# Mutations at the interface of a minibinder and a suppressor of fused domain

A glycine, the one residue with no side chain, lies partway along a strand of the target, a suppressor of fused domain protein from Massilia. That strand and its neighbouring helices and loops form the site for a 74-residue minibinder. All structures and outcomes described here are computational predictions, and none comes from experiment.

Target sequence: MMSDQAGSDTTHDGWDAIDASLARLYPGQQPRHVGTVLRASMGGGDPLDGISVYRSTQGLPHWHYVTYGLSELYGKESGDPDDSGYGLELTLRLLALPGETEAPSWPFNFMHNLARYVFRTGNVFADGHWMTANGPIALGTPTAICSMAFASDPELPAIDTVNGRVEFLQVVGLTIG

Starting binder: MTYELPPNNSLVQIWEDEDGNIFLSLSSPGLTPKERRKPMQELKKLLKKYVKQGYTVEEMINILLKKGIIRPKQ

Backbone model:
């Protein structure tokens, strides 16, 4: 089961709500969207359906990654009417280097690992939360990141969808020297 | 390697990270994100099937090429 899609119903209300927020922020821009595939050896569902990346020129040029799948992208399946899925999607902003025409790939693995943590443990991140990067989540990241913090994404306010509320939480990498 | 997904000339990348996660990128200048959902989900469904059959990423790409589902980028 790739998703909780029911029959031939074309309900994508959760997905549409996220797309609408990003379309308001980046009008006319088509993102690169990276889908995730279930590994057979994992024995469970995918934590994410995918991750989109946009190029932002708001302030310093940067890449803006947004997860799809911690919230309920399709129909309502959880019992909590207030929150869509875990009530959040993760974002990450990475400074675009001069001459860089493609978004780096390492955040796809990094953000997938964070989503897997939420999926496996049921632990839900919130604004002001942080954790060390020296555990299972640190794999595949640049060596300068020693910990991370979570803050509401400054350009993506929380949204109310038919499946519940979705907050966009920005992951900020911290170095401790 | 980048491949093409007919008929809309979407660019396809498939790769595995060090944790064994398999990713599929679909980049399509001529399609909106909504229009990319169906081809993305169809290709993910095929990849999930091949992963369950024990194929490597290289083997999956070769199968997709043989079936004409993707083609080498010009």
């Amino acid at each position: 089961m790739m998703s909780d899609q029911a029959g031939s119903d074309t309900t994508h209300d959760g997905w549409d709500a996220i797309d609408a927020s990003l379309a308001r922020l980046y009008p006319g821009q088509q993102p690169r969207h990276v889908g995730t595939v279930l590994r057979a050896s994992m024995g469970g569902g995918d934590p994410l359906d995918g991750i989109s990346v946009y190029r932002s020129t708001q302030g310093l040029p940067h890449w803006h990654y947004v997860t799809y799948g911690l919230s309920e992208l399709y129909g309502k399946e959880s019992g909590d009417p207030d929150d869509s899925g875990y009530g959040l999607e993760l974002t990450l902003r990475l400074l675009a280097l001069p001459g860089e025409t493609e978004a780096p790939s390492w955040p796809f693995n990094f953000m997938h690992n964070l989503a897997r943590y939420v999926f496996r443990t049921g632990n839900v991140f919130a604004d002001g939360h942080w954790m060390t990067a020296n555990g299972p989540i640190a794999l595949g990241t640049p060596t300068a990141i020693c910990s991370m913090a979570f803050a509401s994404d400054p350009e993506l306010p929380a949204i109310d969808t038919v499946n519940g509320r979705v907050e966009f939480l920005q992951v900020v990498g911290l170095t401790i020297g | 390697m980048t491949y093409e997904l007919p008929p809309n000339n979407s660019l396809v990348q498939i790769w595995e990270d060090e944790d064994g996660n398999i990713f599929l990128s679909l980049s399509s200048p001529g399609l909106t994100p909504k229009e990319r959902r169906k081809p993305m989900q169809e290709l993910k469904k095929l990849l999930k099937k091949y992963v369950k059959q024990g194929y490597t990423v290289e083997e999956m790409i070769n199968i997709l090429l043989k079936k004409g589902i993707i083609r080498p980028k010009q």

The binder's third strand pairs with the target strand around this glycine, Gly35, and its first helix lies alongside. Each round makes one mutation in the working design, the best binder so far.

## The first helix and the loop before it

Round 1 tests K44I in the binder's helix, where Lys44 forms a salt bridge with target Asp49 and a hydrogen bond to its backbone. With K44I applied, binding is predicted to be maintained. Isoleucine gives up the polar bonds and rests against target Gly35 and Val37, so hydrophobic contact may make up for them. The working design keeps Lys44.

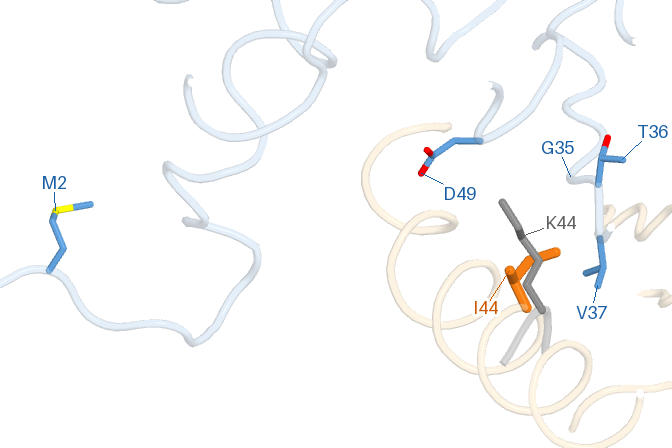
K44I beside target Gly35, Val37 and Asp49, with the old side chain gray, the new one orange and target residues blue. Dashes in these pictures mark polar contacts in a single prediction; the text goes by what most predictions agree on, which may be fewer bonds.

Round 2 replaces the same Asp49-bound lysine through K44L. The mutant's computed binding is preserved. Leucine contacts target Gly35, again exchanging polar bonds for packing, which suggests that the salt bridge is dispensable when a sizeable nonpolar group takes its place. Lys44 stays.

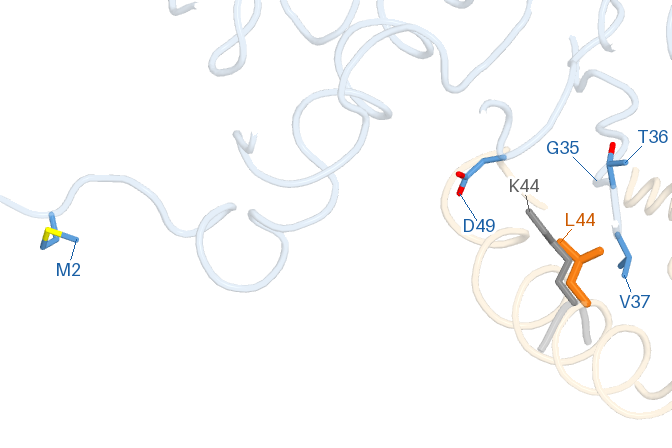
K44L with target Gly35, Thr36, Val37 and Asp49.

Round 3 makes T32S in the loop before the helix, where the binder's Thr32 only grazes target Gln30. The variant complex is modelled to be about as tight as the working design's. Serine grazes Gln30 too, so the missing methyl group probably contributes little. The mutation is not kept.

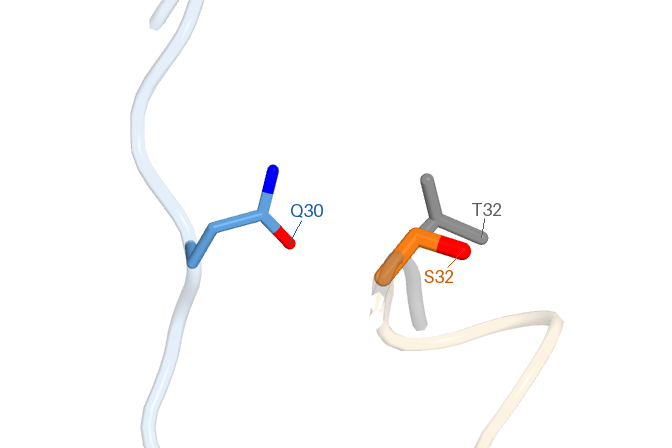
T32S near target Gln30.

## Around the target's central strand

Round 4 introduces L26A in the binder's third strand, where Leu26 has only marginal contact with target His33. Following L26A, the binder is predicted to bind more weakly, and no reliable bound arrangement emerges. So light a contact does not explain the loss, although the leucine may support the binder's own fold. Leu26 is retained.

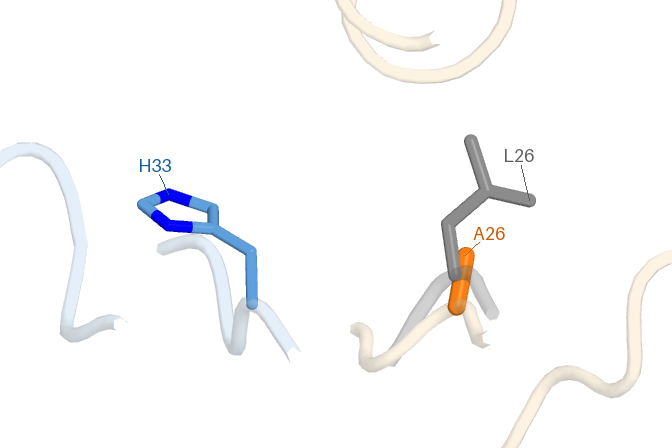
L26A near target His33.

Round 5 tests M40F in the helix, where the binder's Met40 lies against target His33 and Gly35. Predicted affinity after M40F stands far above that of the working design. Phenylalanine covers both residues and adds target Val34. Because glycine leaves the strand's backbone exposed, a broad, flat ring plausibly fits there better than a flexible chain. Elsewhere, binder Ile22 gains a backbone hydrogen bond with target Leu38. M40F enters the working design.

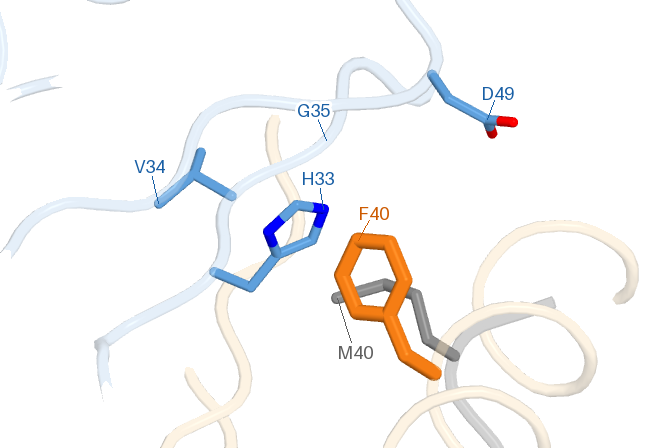
M40F with target His33, Val34, Gly35 and Asp49.

Round 6 makes S28K in the loop after the third strand, where the binder's Ser28 just brushes target Gln30. S28K greatly weakens predicted binding. Lysine finds no stable partner on the target, and other contacts shift, with binder Trp15 leaving target Phe108. The cause is unclear, but a long, charged side chain may disturb this loop. Ser28 remains.

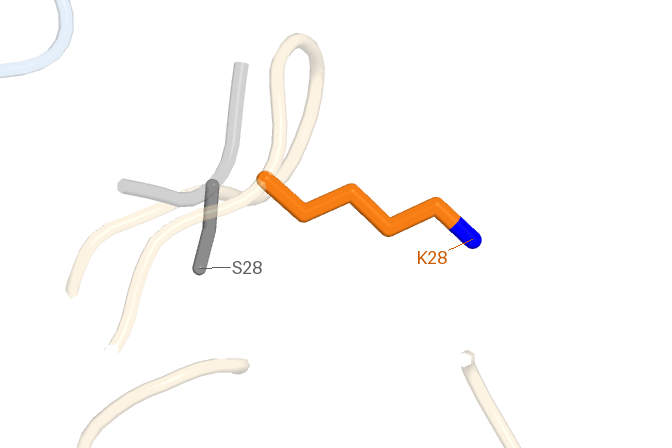
S28K, with no target residue close enough to be drawn.

Round 7 applies K44A to the helix, where the binder's Lys44 now hydrogen bonds to the backbone of target Asp49. With K44A applied, binding is expected to be sharply reduced, and the binder has no dependable placement on the target. Isoleucine and leucine were tolerated here before Phe40 arrived, so the likely problem is that alanine is too short to supply either polar bonds or packing. Lys44 is kept.

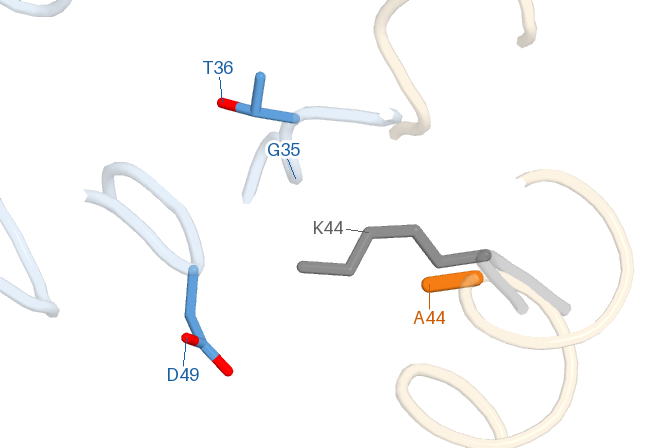
K44A with target Gly35, Thr36 and Asp49.

Round 8 tests F23K in the third strand, where the binder's Phe23 sits against target Val34, Phe108 and Asn109. In this mutant, computed binding is enhanced. Lysine keeps those neighbours and also contacts and hydrogen bonds to target Thr36. Its methylene chain and amino tip seem suited to a patch that mixes nonpolar and polar groups. Nearby, binder Asp19 gains a hydrogen bond to target Asn109, and binder Gly20 a backbone bond to target Arg39. F23K is carried forward.

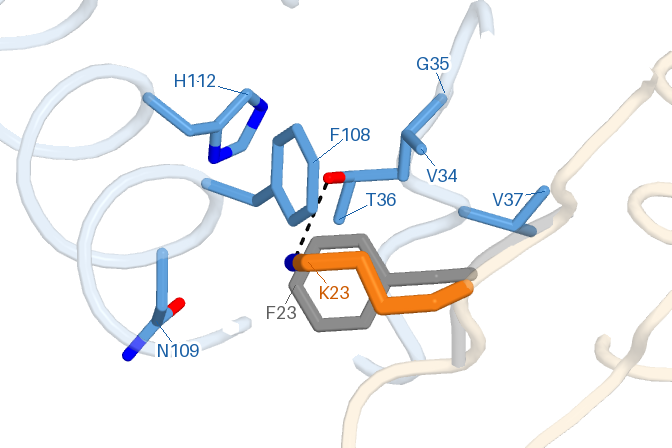
F23K with target Val34, Thr36, Phe108 and Asn109.

Round 9 makes F40A in the helix, where the binder's Phe40 spans target His33, Val34 and Gly35. The variant complex is predicted to be less tight than the working design's. Alanine has no lasting contact with the target, presumably because a methyl group cannot reach the strand from the helix. Phe40 stays.

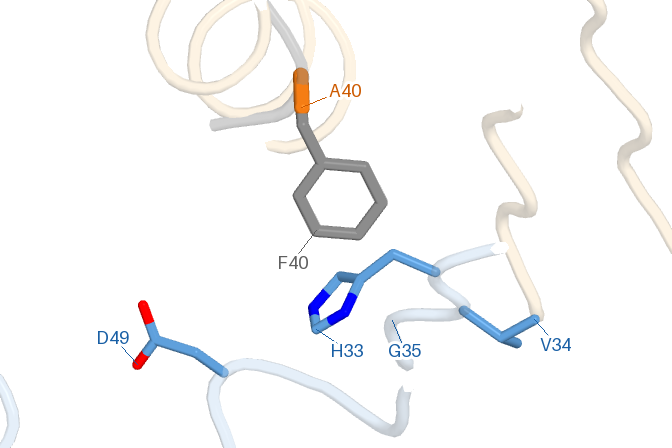
F40A with target His33, Val34, Gly35 and Asp49.

Round 10 introduces I22Y in the third strand, where the binder's Ile22 pairs through its backbone with target Val37. Following I22Y, the binder is modelled to bind about as strongly as before. The pairing survives, as suits a main-chain interaction, and the tyrosine leans on target Arg39. Binder Gly20 and Tyr55 lose their backbone bonds to that arginine while binder Asp19 gains one, so the changes may cancel. Ile22 is retained.

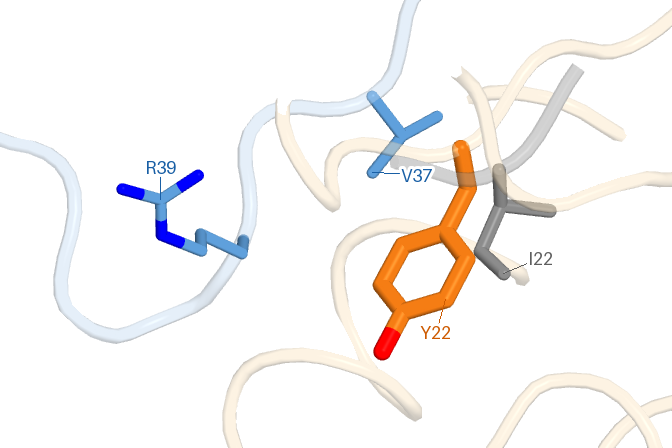
I22Y with target Val37 and Arg39.

Round 11 tests Q41N in the helix, where the binder's Gln41 hydrogen bonds to target Tyr74. Predicted affinity after Q41N is about level with that of the working design. Asparagine, shorter by one methylene, loses the bond and scarcely reaches Tyr74, suggesting that this bond adds little. The mutation is set aside.

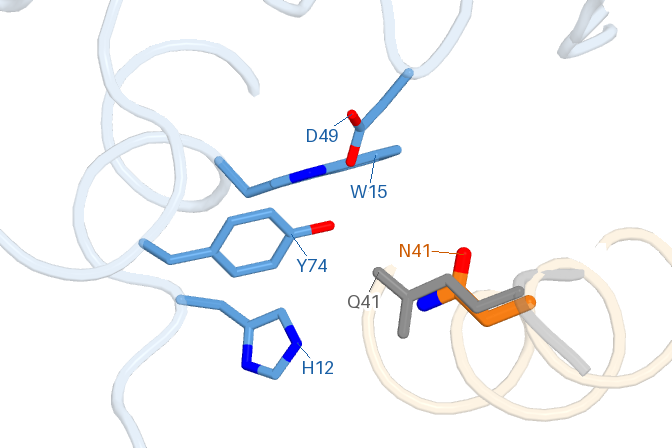
Q41N with target His12, Trp15, Asp49 and Tyr74.

Round 12 makes F40L, replacing the binder's ring over target His33, Val34 and Gly35. F40L severely weakens computed binding. Leucine only skims His33, and the backbone pairing between binder Leu26 and target His33 is lost. Methionine, alanine and leucine all fare worse than phenylalanine, so shape and reach appear to matter beyond hydrophobicity alone. Phe40 remains.

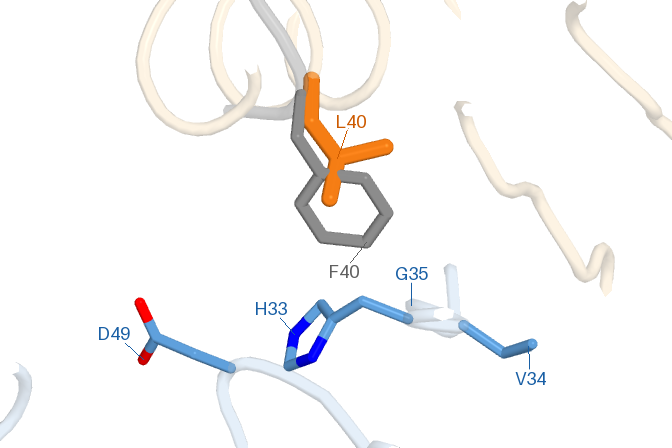
F40L with target His33, Val34, Gly35 and Asp49.

## The patch around target Arg32

Round 13 applies Q13A to the binder's second strand, where Gln13 now lightly touches target Arg32 and Glu102. With Q13A applied, binding is predicted to be reduced. Alanine makes no steady contact, binder Ser25 loses its hydrogen bond to Arg32, and binder Lys23 trades its packing on target Phe108 and Asn109 for a hydrogen bond to Asn109. The glutamine may therefore help to position its neighbours. Gln13 is kept.

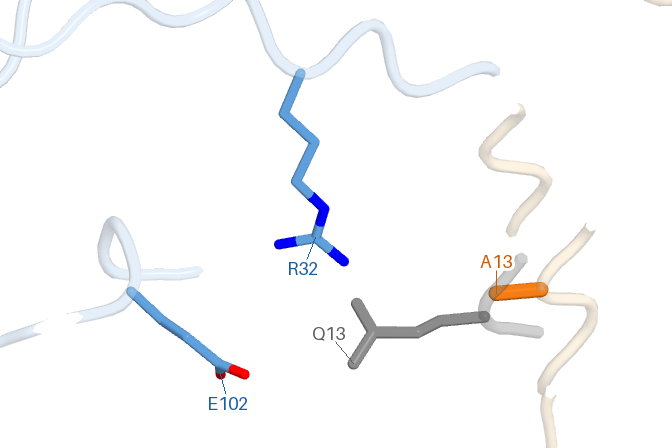
Q13A with target Arg32 and Glu102.

Round 14 tests S27Q in the third strand, where the binder's Ser27 has only slight contact with target Pro31. The mutant shows enhanced binding in the prediction. Glutamine hydrogen bonds to the backbone of target Gln30 and lies along target Pro31 and Arg32. Its extra length probably lets it reach a surface that serine cannot, extending the interface at this end of the strand. S27Q joins the working design.

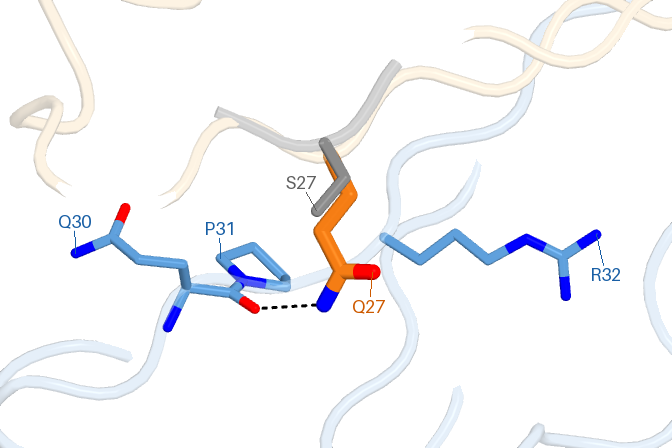
S27Q with target Gln30, Pro31 and Arg32.

## Loops and helices flanking the site

Round 15 makes Y55H in a binder loop, where the backbone of Tyr55 hydrogen bonds to target Arg39. The variant complex is computed to be about as tight as the working design's. Histidine keeps the same bond, which likely depends little on the ring attached to the main chain. Tyr55 stays.

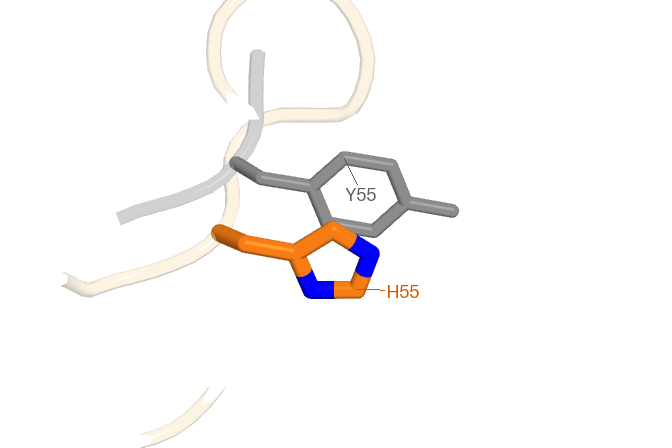
Y55H, with no target residue close enough to be drawn.

Round 16 introduces R37K in the binder's helix. Arg37 rests against His12 and Trp15 of a target helix and forms salt bridges with the target's Asp16 and Asp19. Following R37K, the binder is expected to bind about as strongly as before. Lysine reproduces these contacts, suggesting that either long, positive side chain suits this aromatic and acidic surface. Arg37 is retained.

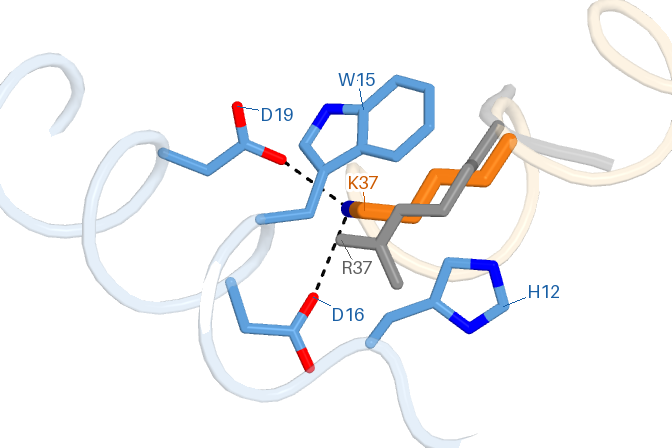
R37K with target His12, Trp15, Asp16 and Asp19.

Round 17 tests E18Q in the loop between the binder's second and third strands, where Glu18 sits at the fringe of target Asn109, Leu139 and Gly140. Predicted affinity after E18Q stands roughly level with that of the working design. Glutamine still only brushes Asn109 and Leu139, so the negative charge seems unimportant here. The mutation is not adopted.

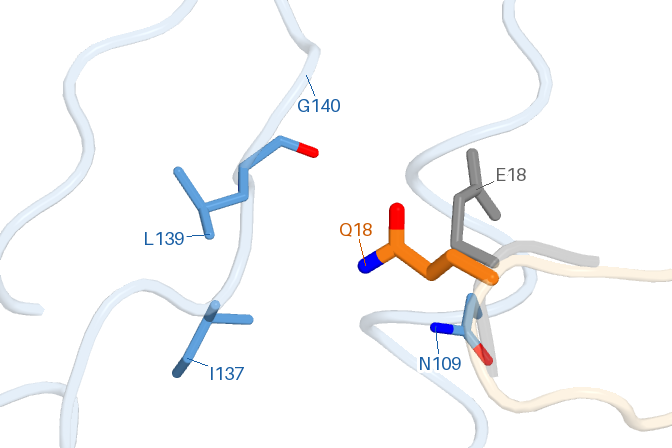
E18Q with target Asn109, Ile137, Leu139 and Gly140.

## The whole interface

The best design overall comes from round 14 and carries M40F, F23K and S27Q. It is predicted to bind far better than the starting binder, and its interface is modelled with confidence.

Final binder: MTYELPPNNSLVQIWEDEDGNIKLSLQSPGLTPKERRKPFQELKKLLKKYVKQGYTVEEMINILLKKGIIRPKQ

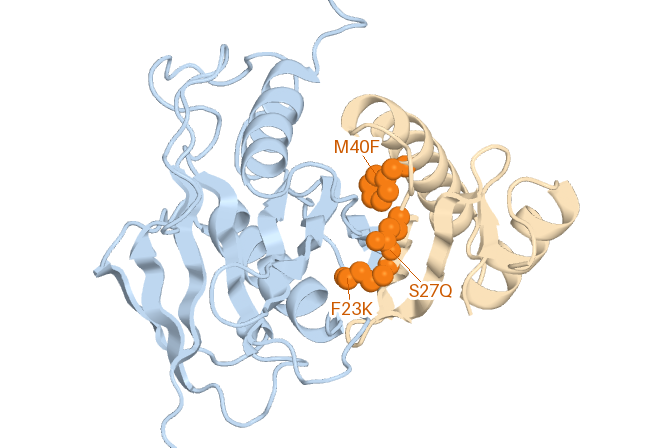
The final complex, with the target pale blue, the binder pale orange and side chains that differ from the start as orange spheres.

## What the predictions favor

The modelled interface rests on strand pairing, in which binder positions 22, 24 and 26 make backbone hydrogen bonds with target Val37, Gly35 and His33. Over this strand, the predictions favor a flat aromatic ring at binder position 40, with phenylalanine the best residue tried.

Binder position 23 does better with lysine than with phenylalanine, reaching target Thr36 while still packing against target Val34 and Phe108. At binder position 27, glutamine is favored for its reach to target Gln30, Pro31 and Arg32. Binder position 44 appears to need a substantial side chain, either lysine bonding to target Asp49 or, as tested alongside Met40, isoleucine or leucine packing near target Gly35. Arginine and lysine serve equally at binder position 37, facing the target's acidic helix.

The predictions disfavor alanine at binder positions 13, 26, 40 and 44, leucine at 40 and lysine at 28. Sparse contact is no guarantee that a residue can be replaced, as binder Gln13, Leu26 and Ser28 illustrate. The mutations tried at binder positions 18, 22, 32, 41 and 55 are tolerated but bring no predicted gain.